Researcher: The target is the C-terminal domain of an MT1864/Rv1816-like HTH-type transcriptional regulator from Phytohabitans flavus: MFGTPVPGYEAPAHTTQAATRTLGAFLEPIAALHPGSRAAVLEGQFEAGLADRDPDHPWSGPVLRLGVTGWTRMHGVVSLEVEGHFTQMGFDPGLLFEAEVESLIAEATGSEAG

The starting binder is a nanobody, numbered sequentially rather than by an antibody scheme: DVQLVESGGGLVQPGGSLRLSCAASGDISGFLFIGWYRQAPGKQRELVATIIAHGVTLYADSVKGRFTISRDNAKNTVYLQMNSLRPEDTAVYYCNAISLGYGGYLGSYWGQGTLVTVSS

Where do they meet?

Modeller: On a helical surface, including target Phe26, Pro29, Trp71, Met74, Glu98 and Ile105, reached by all three CDR loops and some framework. Structures and outcomes here are all computed, not measured. Each round is compared with the reference, the best design so far. Substitutions are in the binder, and the contact partners named are the target's.

Researcher: In CDR2, Leu58 packs against target Pro29 and Leu33. Does L58F strengthen, weaken or preserve binding?

Modeller: Weakens it, by this estimate, so leucine stays. The variant has no reliable pose to inspect, but a rigid ring may fit this hydrophobic patch poorly.

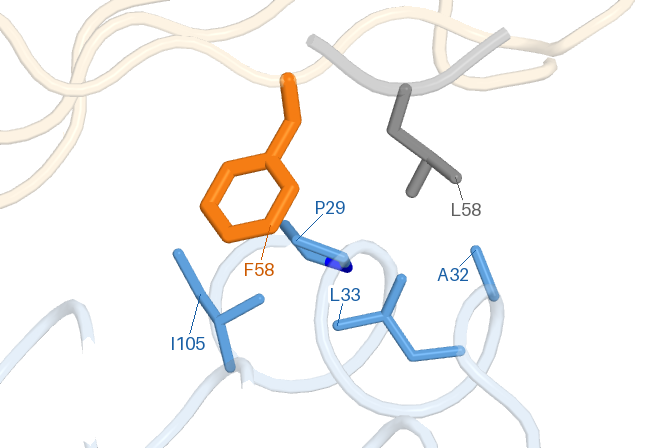
L58F near target Pro29, Ala32 and Leu33, with the old side chain gray, the new one orange and the target blue. Each close-up shows one of several predicted models, with close polar atoms joined by dashes; a bond that most other predictions lack is treated as absent in the text.

Researcher: Next come H54R and G55R in CDR2, with Y105A in CDR3. Only His54 has a steady contact, with target Glu98. True or false: variant and reference bind about equally?

Modeller: False; the variant is predicted to bind better and becomes the reference. Arg54 forms a salt bridge with Glu98, Arg55 grazes Glu98 and Glu102, and Ala105 makes no lasting contact. Positive charge could suit these glutamates, but no single substitution can take the credit.

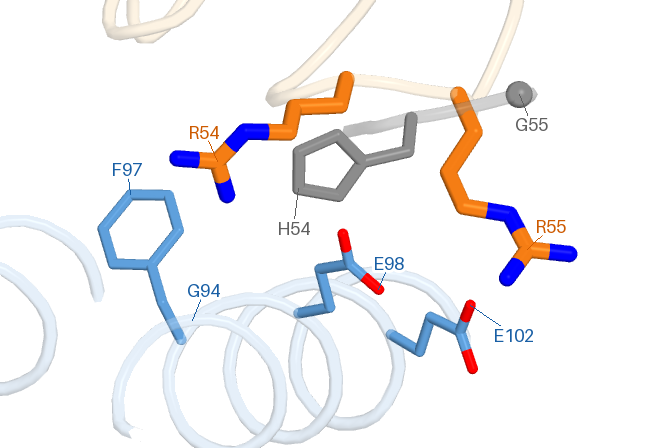
H54R and G55R beside target Glu98 and Glu102.

Researcher: Binder Val56 rests on target Ile105. Would V56A hurt?

Modeller: No, it should help, and it is kept. Alanine only brushes Ile105, so the contacts don't explain the gain. Perhaps a smaller side chain lets CDR2 settle more easily.

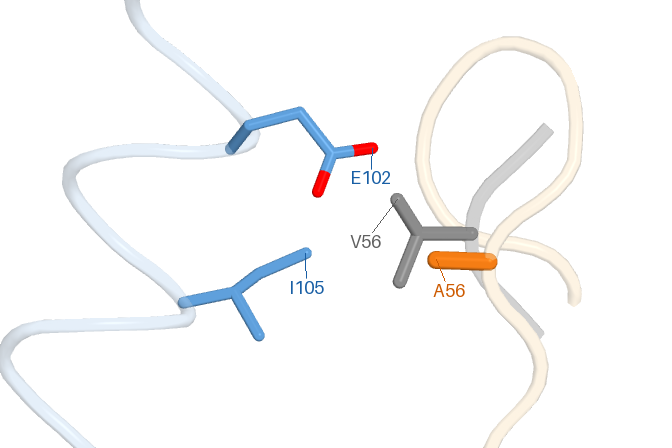
V56A with target Glu102 and Ile105.

Researcher: Ala53, in the same loop, packs against target Val101. Does A53G reduce affinity?

Modeller: No, predicted affinity increases, so glycine carries forward. It lightly touches Phe97, Glu98 and Val101. Losing the methyl group may relieve crowding against that helix or free the backbone.

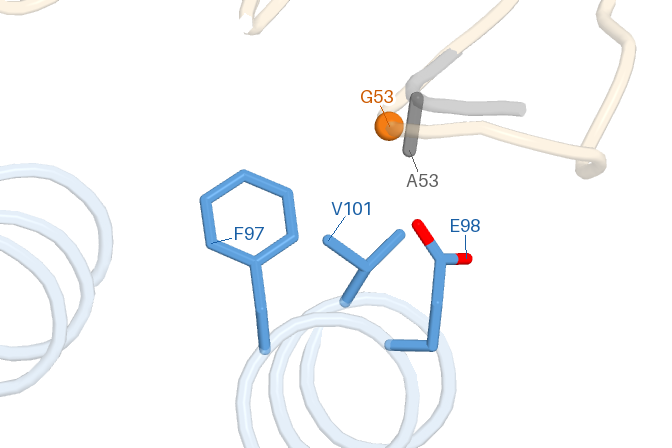
A53G facing target Phe97, Glu98 and Val101.

Researcher: Now L32F in CDR1, with R55D and A105P. Leu32 contacts target Met74 and Phe97, Arg55 skims Glu98, and Ala105 has no steady partner. Does this variant outperform the reference?

Modeller: No, it is predicted to underperform badly, and all three are dropped. No dependable pose emerges. A bulkier ring, an acid near glutamates or a proline constraining CDR3 could each contribute.

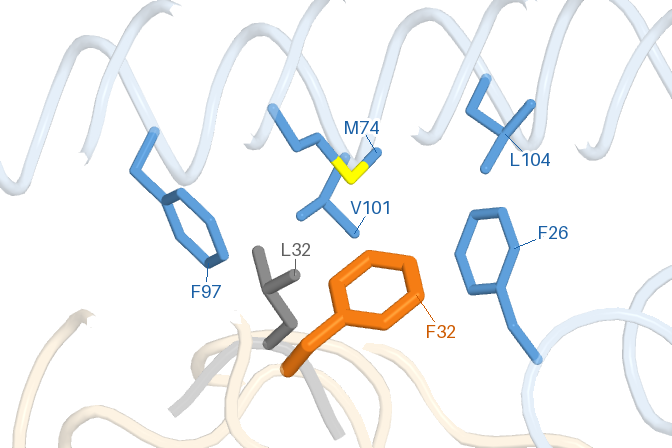
L32F among target Phe26, Met74 and Phe97.

Researcher: CDR3's Tyr102 packs against target Val82 and Glu83 and hydrogen-bonds to the latter. Does Y102F compromise binding?

Modeller: No, it matches the reference in the prediction, so tyrosine stays. Phenylalanine keeps Val82 but loses Glu83. The hydroxyl's bond apparently adds little, perhaps because water is an equally good partner.

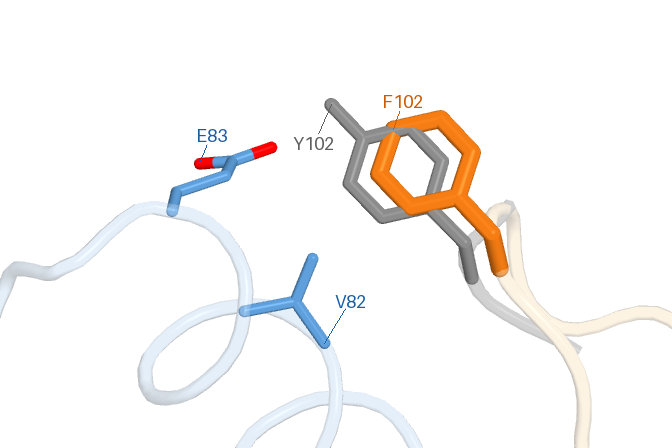
Y102F beside target Val82 and Glu83.

Researcher: Leu100, also in CDR3, lies against target Met74 and His75. What is your best estimate for L100I?

Modeller: Stronger binding, by this estimate, making it the reference. Isoleucine keeps both contacts and adds Trp71. Binder Tyr102 now packs on target Ser79, binder Gly103 makes a backbone hydrogen bond to that serine, and binder Leu106 reaches Thr22, though Leu32 loses Phe97. Branching closer to the backbone may seat the whole loop better.

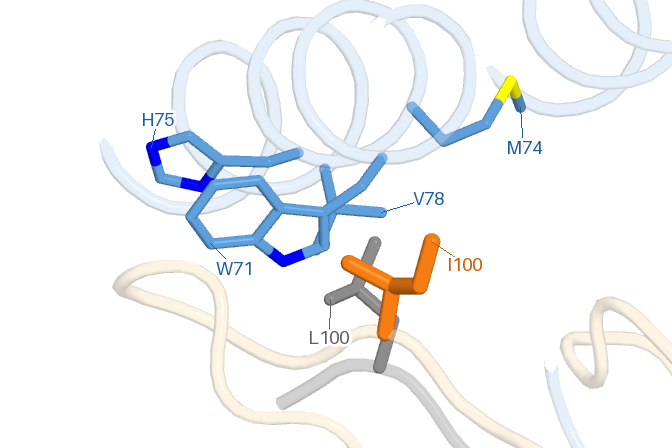
L100I with target Trp71, Met74 and His75.

Researcher: Ile100 now touches target Trp71, Met74 and His75. I claim the I100F variant binds about as well as the reference. True or false?

Modeller: False; it is modelled to bind worse, so isoleucine remains. The ring loses His75, both Ser79 contacts disappear, and so does a salt bridge between binder Arg55 and target Glu102. The extra bulk probably shifts CDR3.

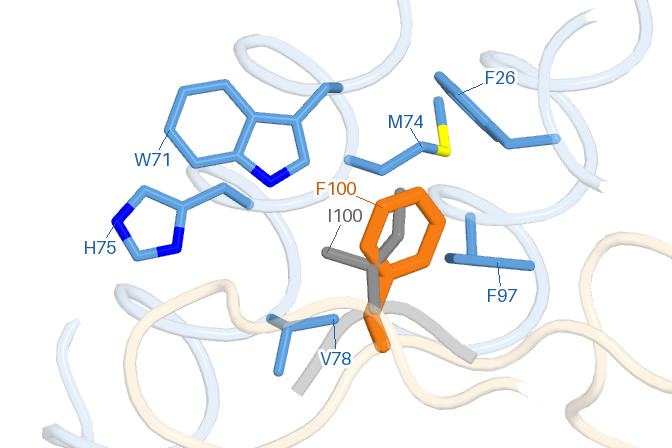
I100F near target Trp71, Met74 and His75.

Researcher: Take that bridge from Arg55 to target Glu102. Would R55E hurt?

Modeller: No, the prediction shows no real effect, and arginine stays. Glutamate finds no steady partner. Since even reversing the charge is tolerated, the bridge seems dispensable, and this side chain can probably turn toward solvent.

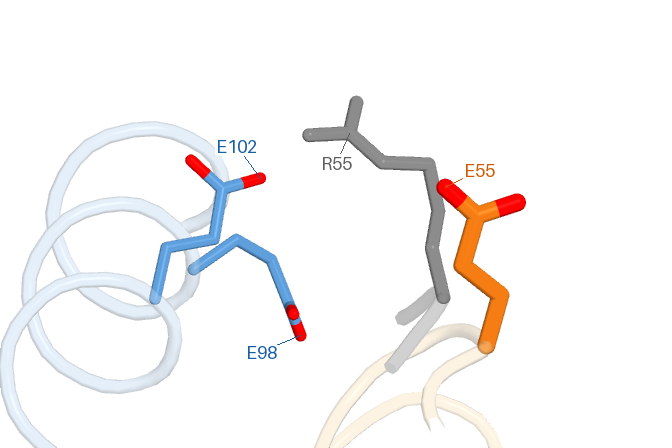
R55E near target Glu98 and Glu102.

Researcher: Back to Ile100, against target Trp71, Met74 and His75. Does I100M reduce affinity?

Modeller: Yes, computed affinity decreases, and the reference stands. Methionine keeps those partners and adds Val78, while binder Leu106 loses Thr22. With leucine and phenylalanine also trailing isoleucine, a compact, beta-branched shape seems to matter more than reach.

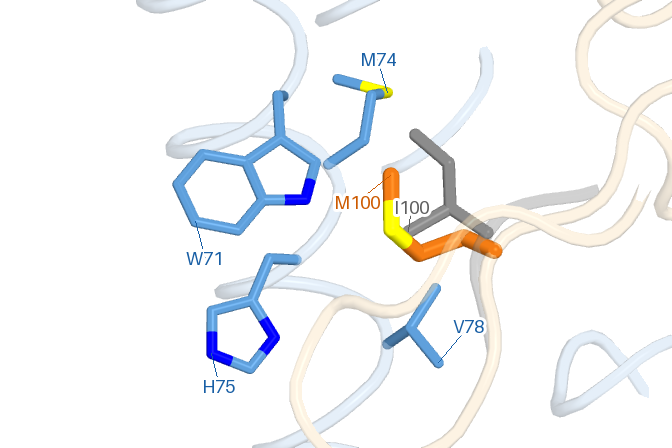
I100M with target Trp71, Met74, His75 and Val78.

Researcher: In the reference, Arg54 packs against target Gly94 and Glu98, with a backbone hydrogen bond to Glu98. Does R54Q outperform it?

Modeller: No, they are expected to perform alike, so arginine remains. Glutamine loses Gly94 but preserves the packing and backbone bond with Glu98. Positive charge looks unnecessary here.

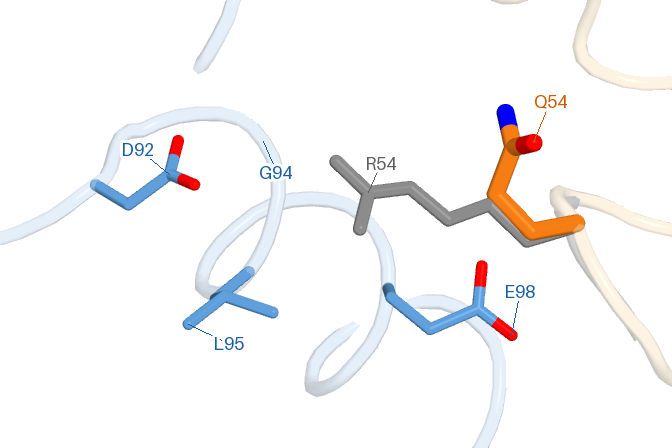
R54Q beside target Gly94 and Glu98.

Researcher: Consider G53L, G101F and G104F together. Gly53 brushes target Phe97, Glu98 and Val101; Gly101 brushes His75, Val78 and Ser79; and Gly104 makes backbone hydrogen bonds to Trp71 and His75. Do they compromise binding?

Modeller: Yes, severely in the prediction, and none is kept. Leu53 packs against glycine's former neighbours, Phe101 has no steady contact, and Phe104 keeps the Trp71 bond but only packs against His75. Elsewhere, binder Leu32 gains Val101 as Ile52 loses it, Arg54 trades its backbone bond for a salt bridge with Glu98, and Gly103 loses Ser79. Added bulk plausibly distorts both loops, though the blame can't be divided.

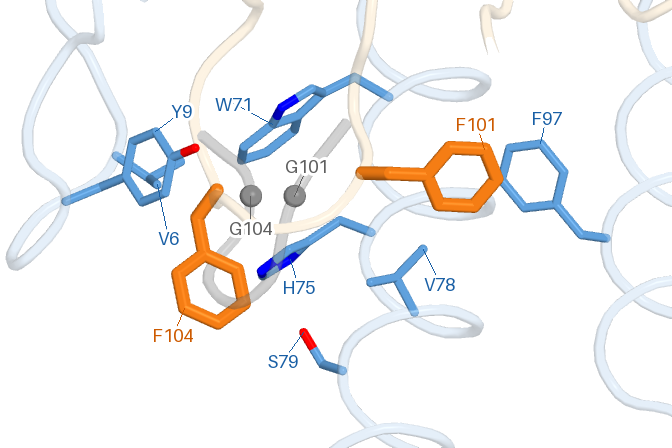
G101F and G104F near target Trp71, His75, Val78 and Ser79.

Researcher: Return to Arg54, which contacts target Gly94 and Glu98. Does R54K strengthen, weaken or preserve binding?

Modeller: Preserves it, by this estimate, leaving the reference unchanged. Lysine holds Glu98 much as glutamine does, and binder Ile98 picks up target Phe26. All three long polar side chains keep the backbone bond, which may be why they are interchangeable.

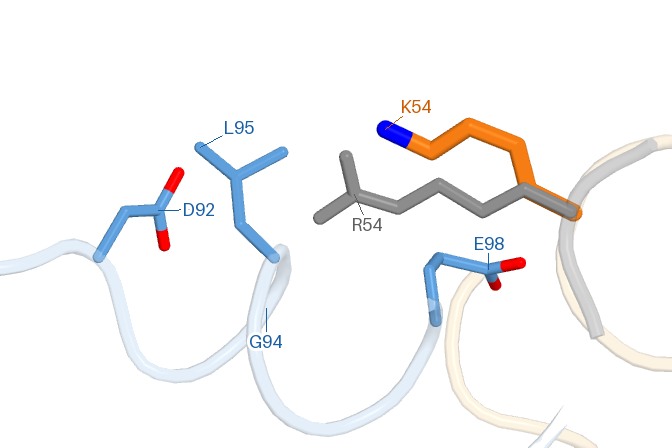
R54K beside target Gly94 and Glu98.

Researcher: CDR2's Ile52 packs against target Val101 and Ile105. True or false: the I52V variant and the reference bind about equally?

Modeller: False; predicted binding is worse, so isoleucine stays. Valine touches the same residues, so the contacts alone don't account for it. With one carbon fewer, it probably fills the hydrophobic space less fully.

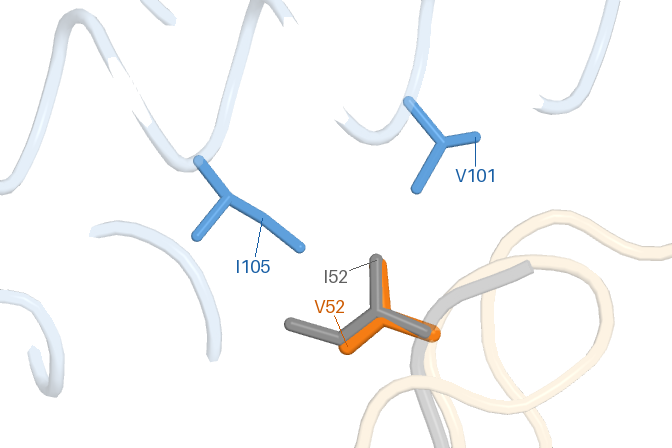
I52V against target Val101 and Ile105.

Researcher: Gly30 in CDR1 only grazes target Phe97. Would G30M hurt?

Modeller: No, it is expected to have no real effect, and glycine is retained. Methionine does pack against Phe97, but immobilizing a flexible side chain may offset that benefit.

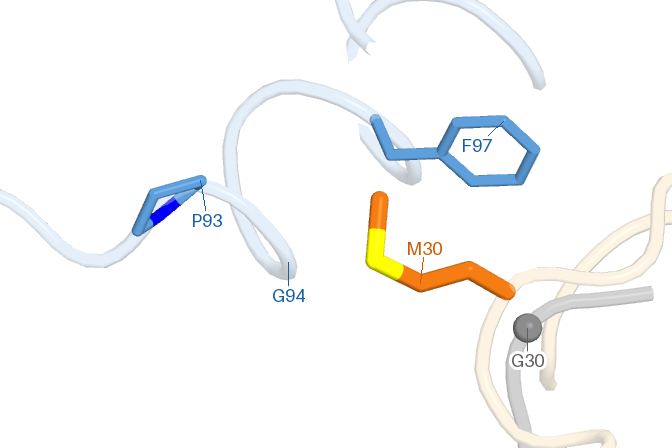
G30M near target Pro93, Gly94 and Phe97.

Researcher: Gly104's backbone hydrogen-bonds to target Trp71 and His75. Does G104Q reduce affinity?

Modeller: Yes, predicted affinity falls sharply, so glycine stays. Glutamine makes no steady contact. Binder Gly103 loses its Ser79 bond, and in the framework Tyr37 loses its bond to the Ala25 backbone, while CDR2's Thr50 leaves Pro29. Binder Ile98 gains Phe26 and Ile100 gains Val78, evidently without compensating. The loop probably needs glycine's small size or backbone freedom, which would also fit the variant containing G104F.

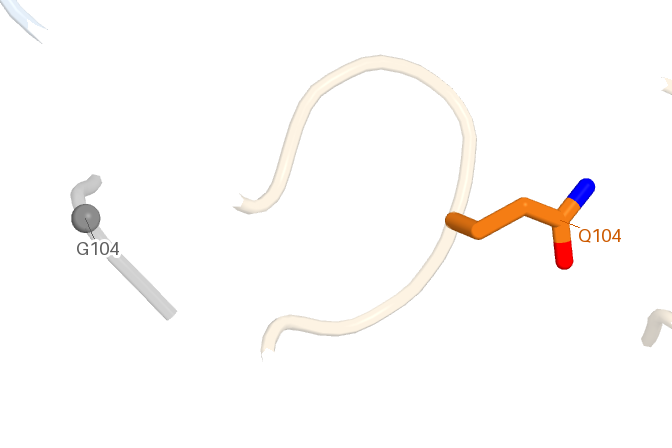
G104Q with the old binder laid onto the new pose, and no target residue near enough to draw.

Researcher: Which design is best overall?

Modeller: The one carrying A53G, H54R, G55R, V56A, L100I and Y105A. It is predicted to bind far better than the start, with a confidently modelled interface: DVQLVESGGGLVQPGGSLRLSCAASGDISGFLFIGWYRQAPGKQRELVATIIGRRATLYADSVKGRFTISRDNAKNTVYLQMNSLRPEDTAVYYCNAISIGYGGALGSYWGQGTLVTVSS

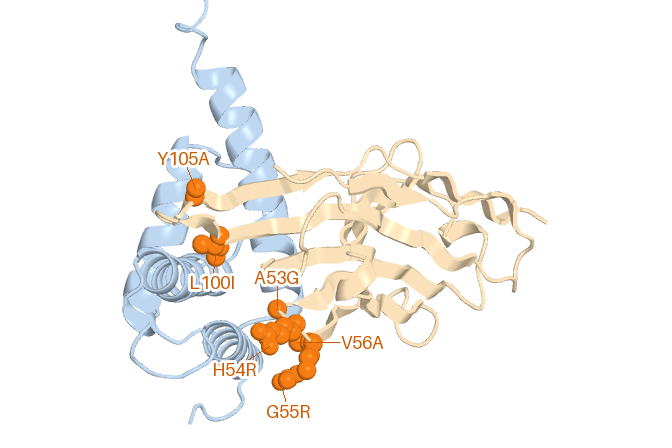
The final complex, target pale blue and binder pale orange, with side chains that differ from the start as orange spheres.

Researcher: What does this target want from a binder?

Modeller: The predictions favor closely fitted hydrophobic side chains and backbone hydrogen bonds. In CDR3, that means Ile100 against target Trp71, Met74 and His75, Gly104 bonding to Trp71 and His75, and Gly103 bonding to Ser79. Either tyrosine or phenylalanine at binder position 102 can cover Val82.

In CDR2, they favor Ile52 against target Val101 and Ile105, Leu58 against Pro29, Ala32 and Leu33, and small residues at 53 and 56. Position 54 accepts arginine, lysine or glutamine beside Glu98, and charge at 55 matters little. Binder Leu32, Phe33 and Leu106 cover target Phe26, and framework Tyr37 and Leu47 meet Glu28 and Pro29, though none is varied alone.

The predictions argue against phenylalanine at 58, phenylalanine or methionine at 100, shortening Ile52 and, especially, replacing Gly104. An extra contact is no guarantee of a gain on this surface; shape and room for the loops appear to count for more.